The target is a MarR family transcriptional regulator from Pelagibacterium.

Target sequence: MFDYQAATPHWVNRLSFLIRAEVQQRFKAAGYAITAEEWAMLMLLWPNAPQSMGQLAAVSLRDRTTVTRLVDSMVAKGLLERTPAPNDRRSVLVDLGPKGRALEAPLTAIVGDFIAQATKGLSADEIARANAVLQKMTANILGENDPLS

Starting binder: GDEYERRREDVLTRLFMLGLVRNSFGLDAVSDPVRAARAVNAWEPVLEKAFERARARGFADDIRAPAREFRRLFRYRRRRLARDPRARAWFESQ

Predicted complex (target, then binder):
Amino acid sequence: MFDYQAATPHWVNRLSFLIRAEVQQRFKAAGYAITAEEWAMLMLLWPNAPQSMGQLAAVSLRDRTTVTRLVDSMVAKGLLERTPAPNDRRSVLVDLGPKGRALEAPLTAIVGDFIAQATKGLSADEIARANAVLQKMTANILGENDPLS
Amino acid sequence: GDEYERRREDVLTRLFMLGLVRNSFGLDAVSDPVRAARAVNAWEPVLEKAFERARARGFADDIRAPAREFRRLFRYRRRRLARDPRARAWFESQ
């Protein structure tokens, strides 16, 4: 029997995977046929559209060809639009399409419901103590605080 | 009341979602220091726009701690990446 109970980073890693998987599953269960990569592209653009292909490639750590294929597929679905740059007609920008704009509110609500369910039954004190532990682990990794030495 | 709390939760949920996307791209595991440096610089305006939207909606106090934590993470990544001469040169050219 394998027991990781003493390994706090194991639980963090497991939770990180479960959170990402559950969010995708809830989108699907609500009838949204959106892939993880499509959702990630929309998340980049909702607060900061339009952007160039180069900007999207840099943020996503994808090569230009991969980003172009994803963008073209999403344009065909009405999620995104290609537009000429205002001051350089040879440059093409990527903007939200009508379907892409429409998804922000309902997908955000689904994620909010997930967060509420995932923290259900935890007291404010339990959450504060858990956050303090996780923040200390983060500071140790970042090298900003080393009282244990 | 209830409408204020729903707006607050919406703002915080959007910031949470951006964190999920950032982690999904594996930005913390990138081995190429110049690509990692470019990604760090590309993500800064994405997060600043999200924080700007939250402040414009009246939630500056609610996002103060998340914004500080993201700035700490970016400062750490820049410092670690600048140990590599190519990433350092790239940062300095910006």

All structures and binding outcomes described here are computed predictions, not measurements.

Round 1. Binder T13, in helix 1, rests against target T108 and V111, while binder R71 has no steady target contact. What does T13I+R71K do?

Result: Predicted binding is improved, and this design becomes the template, the best so far and the base for further mutations. I13 keeps both contacts and adds target G112, while K71 stays off the interface. Isoleucine probably suits this largely nonpolar patch better than threonine, though neither mutation is tested alone.

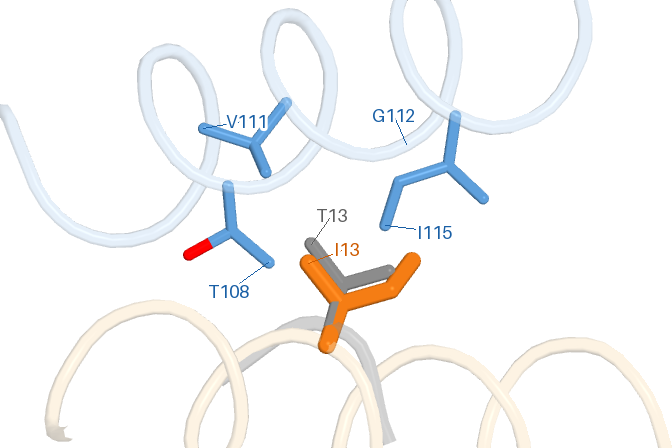
T13I beside target T108, V111, G112 and I115, with the old side chain gray, the new one orange and target residues blue. Only one of the repeated predictions is pictured each time, with dashes for its possible hydrogen bonds; some don't hold up in repeat predictions, and the text doesn't count them.

Round 2. Binder L12, also in helix 1, makes no lasting contact with the target. How does L12N fare?

Result: It is predicted to be harmful, and the template stays. N12 makes no steady contact either. Asparagine favors helices less than leucine does, so the cost may lie in the binder's own fold.

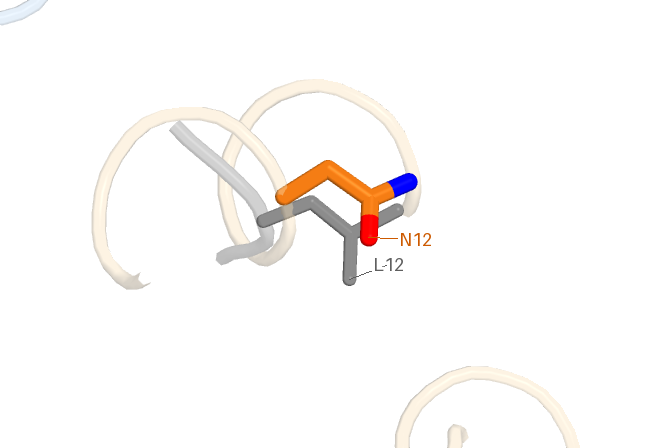
L12N, with no target residue close enough to draw.

Round 3. In helix 1, binder D10 grazes target T108, and binder V21 sits against target A40 and M43. What follows from D10E+V21A?

Result: The pair improves predicted binding and becomes the template. E10 has no steady contact, A21 keeps both of valine's partners, and binder F25 and V46 gain target M41 and N48, respectively. A smaller residue at 21 may let the helix settle more snugly, but D10E could also contribute.

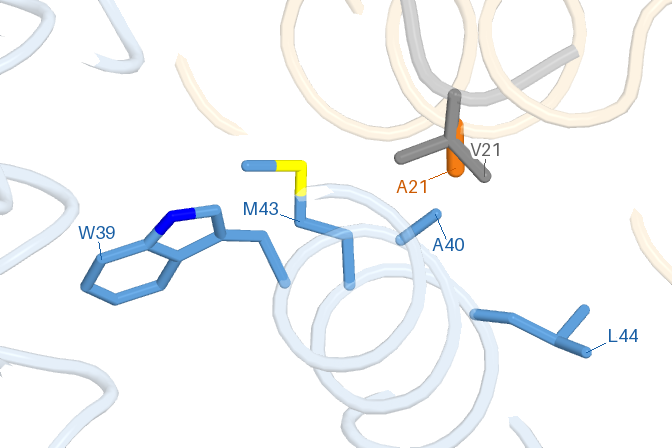
V21A with target W39, A40, M43 and L44.

Round 4. Binder R35, in helix 2, hydrogen-bonds to the backbone of target L61. What happens with R35A?

Result: Predicted binding is essentially unchanged, so the template is kept. A35 only brushes L61, while binder R14 gains a hydrogen bond to target T108 and binder R53 a salt bridge to target E104. The lost bond seems dispensable, or is offset by these gains.

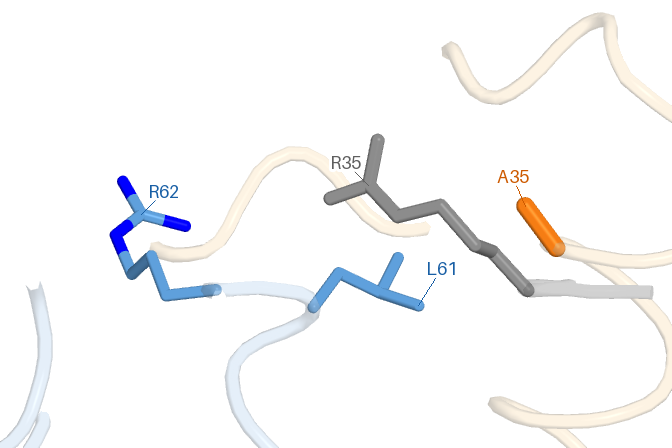
R35A with target L61 and R62.

Round 5. Binder M17, in helix 1, nestles among target M43, W46, L107, T108 and V111, and binder A21 meets target A40 and M43. What does M17N+A21V bring?

Result: Predicted binding is sharply reduced, and both mutations are dropped. N17 touches target W39, M43 and V111 but loses the other partners, and V21 adds W39. A short polar amide is probably a poor filler for this hydrophobic pocket, although restoring valine may share the blame.

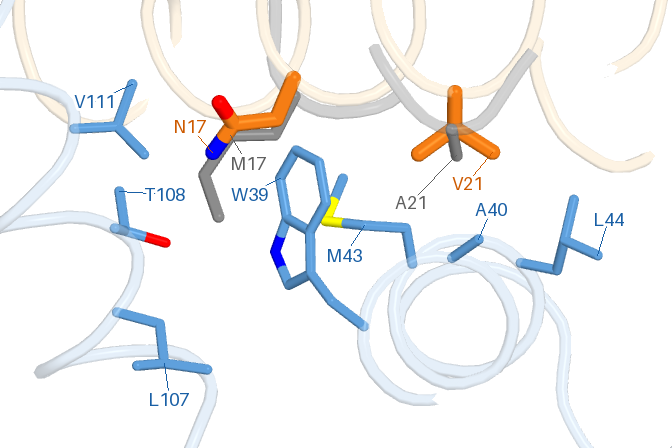
M17N+A21V with target W39, A40, M43, L44, L107, T108 and V111.

Round 6. Neither binder G19 in helix 1 nor binder A56 in helix 2 steadily touches the target. What is the effect of G19D+A56R?

Result: The pair is predicted to be harmless, but offers no gain and is not kept. Both new charges remain off the interface, which likely explains the tolerance.

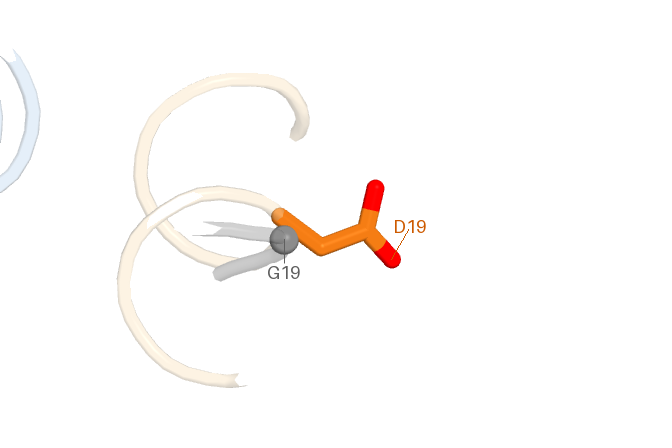
G19D, with no target residue near enough to show.

Round 7. Binder M17 fills the pocket between target M43 and V111. Binder W43, in helix 2, lies against target L44 and V59 and hydrogen-bonds to the V59 backbone. How does M17L+W43R turn out?

Result: It is predicted to be very harmful, and the template stands. No reliable bound arrangement emerges, so there are no new contacts to read. Arginine may put a charge against a nonpolar surface, and branched leucine may fit less well than flexible methionine, but the two effects cannot be separated.

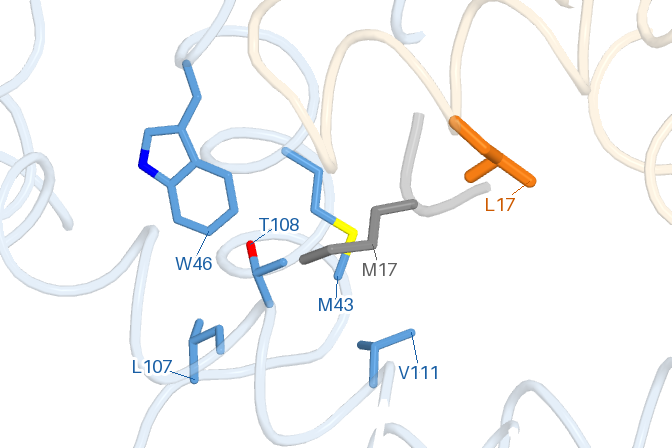
M17L, laid onto the template's pose, with target M43, W46, L107, T108 and V111.

Round 8. Binder W43 covers target L44 and V59, and binder R79, in helix 3, hydrogen-bonds to the backbone of target L142. What about W43I+R79V?

Result: Predicted binding is reduced, so neither is carried forward. I43 scarcely reaches L44 and V59, V79 has no steady contact, and both hydrogen bonds disappear. Being hydrophobic may not be enough at 43, where tryptophan offers a broad ring and a hydrogen-bond donor, though R79V may also cost something.

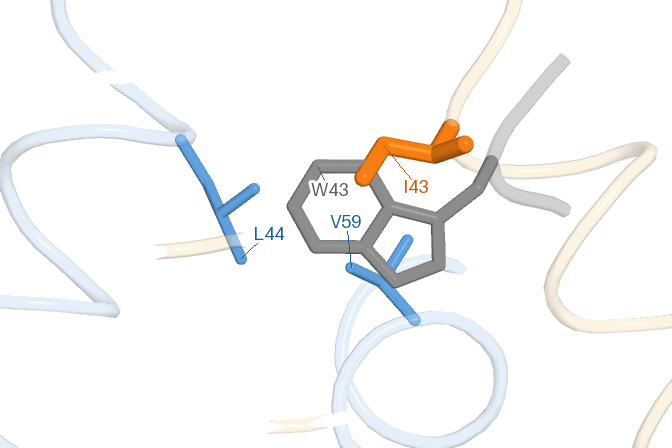
W43I with target L44 and V59.

Round 9. Binder A21 faces target A40 and M43, while binder R35 bonds to the backbone of target L61. Where does A21E+R35K lead?

Result: Predicted binding is greatly reduced, leaving the template as it was. E21 keeps its neighbors and forms a salt bridge with target R20, K35 barely reaches L61, and binder M17, L20 and F25 each lose a contact. Since R35A was tolerated, glutamate is the likelier culprit: the salt bridge may not repay crowding a charge into a nonpolar site.

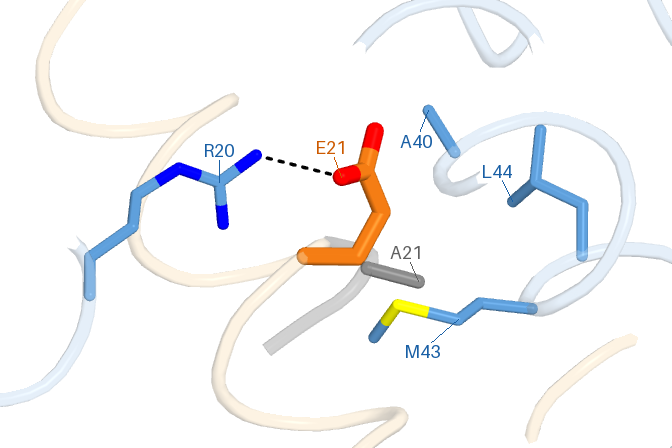
A21E with target R20, A40, M43 and L44.

Round 10. Binder A21 again starts against target A40 and M43, and binder Y76, in helix 3, leans on target L142. What comes of A21F+Y76F?

Result: The combination is predicted to be harmful and is set aside. F76 still touches L142, but F21 trades target A40 for V23 and Q24 while keeping M43, and binder M17 loses target W46. The ring at 21 is probably too bulky, though the loss of tyrosine's hydroxyl may matter too.

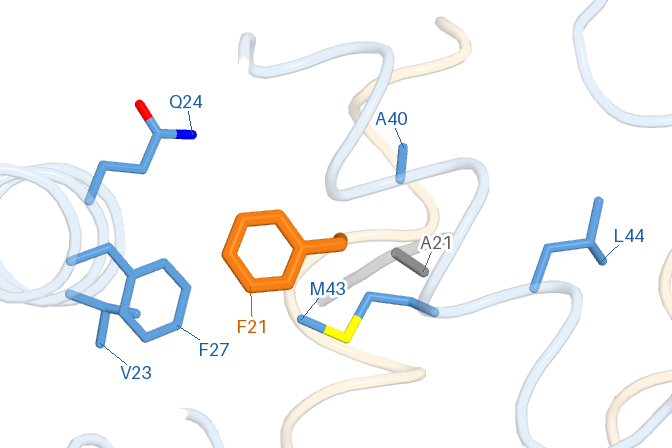
A21F with target V23, Q24, F27, A40, M43 and L44.

Round 11. Binder F16, in helix 1, contacts target V111 and I115, and binder A39, in helix 2, contacts target L61. What does F16N+A39F do?

Result: Predicted binding is severely reduced, and the pair is discarded. The binder can no longer be placed on the target with confidence. Asparagine may leave a hydrophobic patch uncovered, phenylalanine may crowd L61, or both.

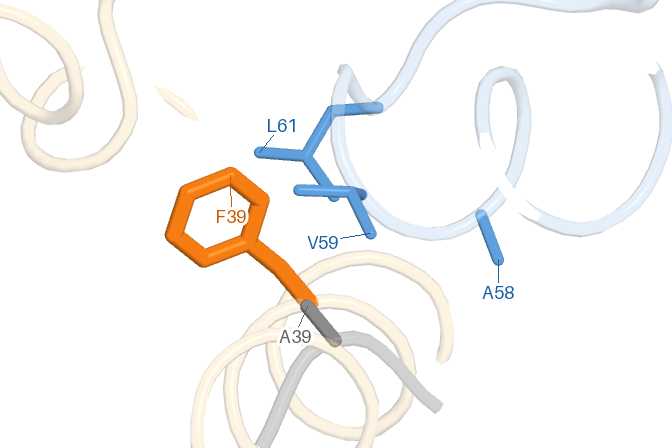
A39F with target A58, V59 and L61.

Round 12. Binder L73, in helix 3, presses against target L142. How does L73Q compare with the template?

Result: It reduces predicted binding and is not adopted. Q73 hardly touches L142, and the two contacts gained in round 3 vanish. A polar amide likely makes a poor substitute in this leucine-to-leucine contact.

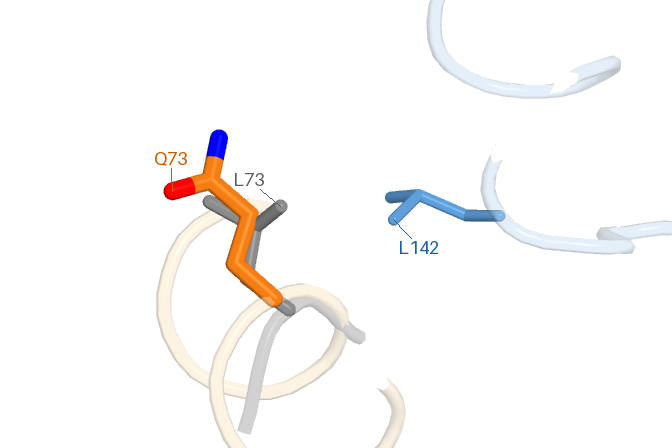
L73Q with target L142.

Round 13. Binder L47, in helix 2, has no steady partner on the target. What happens with L47F?

Result: The mutation is predicted to be helpful and joins the template. F47 has no steady target contact either, but binder R14 gains a hydrogen bond to target T108. That bond also appeared in variants that did not improve, so the contacts leave the gain unexplained. Better packing within the binder is one possibility.

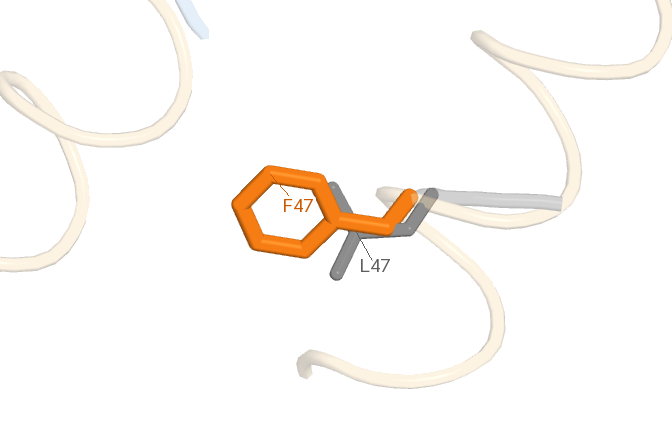
L47F, with no target residue close enough to draw.

Round 14. Binder G1, at the start of the chain, makes no lasting target contact. What is the effect of G1S?

Result: Predicted binding is about unchanged, and the template remains. S1 stays free of the target, as might be expected at a loose chain end. A new salt bridge between binder R72 and target E144 brings no evident benefit.

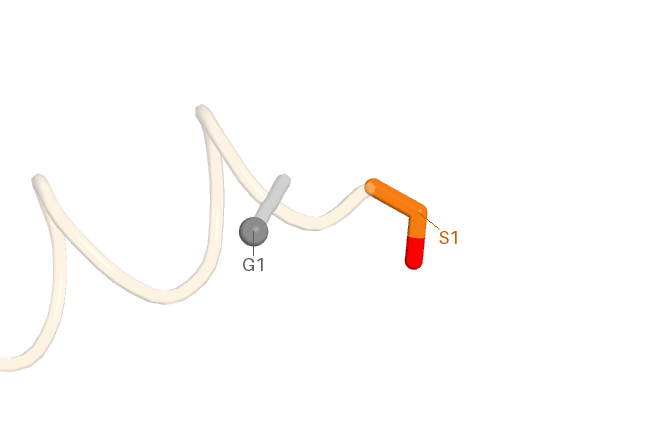
G1S, with the old binder laid onto the new pose and no target residue near enough to show.

Round 15. Binder Y4, early in helix 1, also lacks a steady target contact. How does Y4R fare?

Result: It is predicted to be highly harmful and is left out. The variant yields no dependable model of the complex, which the contacts do not explain. Tyrosine might support the fold, or arginine might add unwelcome charge to an already arginine-rich binder.

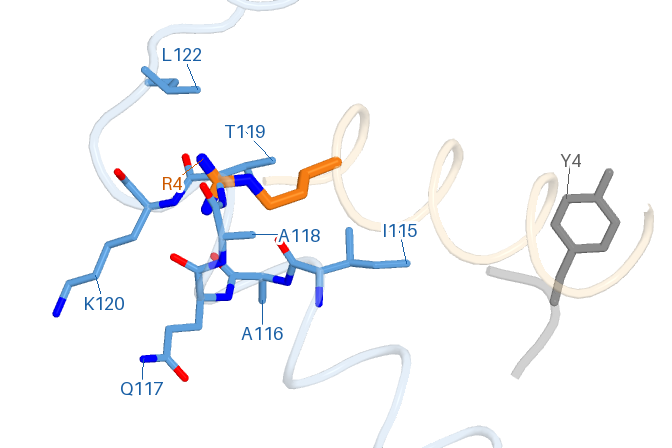
Y4R, laid onto the template's pose, with target I115, A116, Q117, A118, T119, K120 and L122.

Round 16. Binder F16 spans target V111 and I115. What follows from F16M?

Result: Predicted binding is strongly reduced, so phenylalanine stays. M16 holds I115 but loses V111. This patch appears to need the breadth and rigidity of a ring, which neither methionine nor the earlier asparagine supplies.

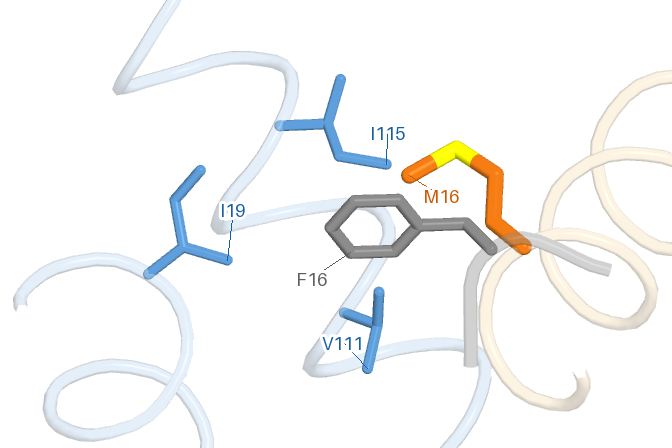
F16M with target I19, V111 and I115.

Round 17. Binder N23, in helix 1, just grazes target R20, and binder A36, in helix 2, has no steady contact. What does N23D+A36R bring?

Result: The pair is predicted to be harmful, and the template is retained. D23 still only grazes R20, forming no salt bridge despite the opposite charges, and R36 finds no steady partner. The contacts give no clear reason for the decline.

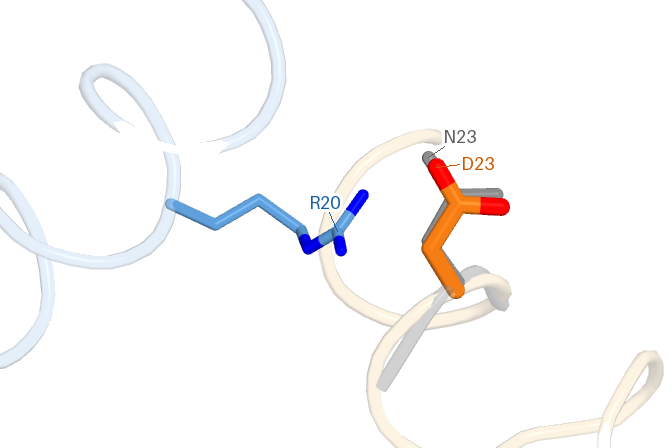
N23D with target R20.

The best design overall is the round 13 template, carrying D10E+T13I+V21A+L47F+R71K. Its predicted binding is much improved over the start, and its interface is modelled with confidence.

Final binder: GDEYERRREEVLIRLFMLGLARNSFGLDAVSDPVRAARAVNAWEPVFEKAFERARARGFADDIRAPAREFKRLFRYRRRRLARDPRARAWFESQ

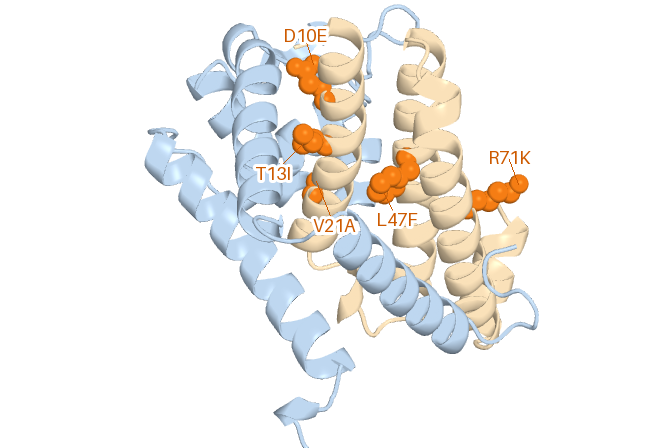
The whole final complex, with the target pale blue, the binder pale orange and side chains that differ from the start as orange spheres.

The predictions favor a mostly hydrophobic interface with closely matched side-chain sizes. On binder helix 1, they favor isoleucine at 13 against target T108, V111 and G112, phenylalanine at 16 across target V111 and I115, methionine at 17 in the pocket between target M43 and V111, and a small alanine at 21 against target A40 and M43. On the other helices, they favor tryptophan at 43 over target L44 and V59, and leucine at 73 against target L142. The evidence is most direct for binder positions 16 and 73, since the others changed only in pairs.

The predictions argue against polar or charged replacements at these sites, smaller residues at 16 and 43, and bulk at 21. A new salt bridge is no guarantee of a gain, and the hydrogen bond from binder R35 appears optional. Positions without steady target contact also deserve care: binder Y4, L12 and F47 each fare better in the predictions than the alternative tried.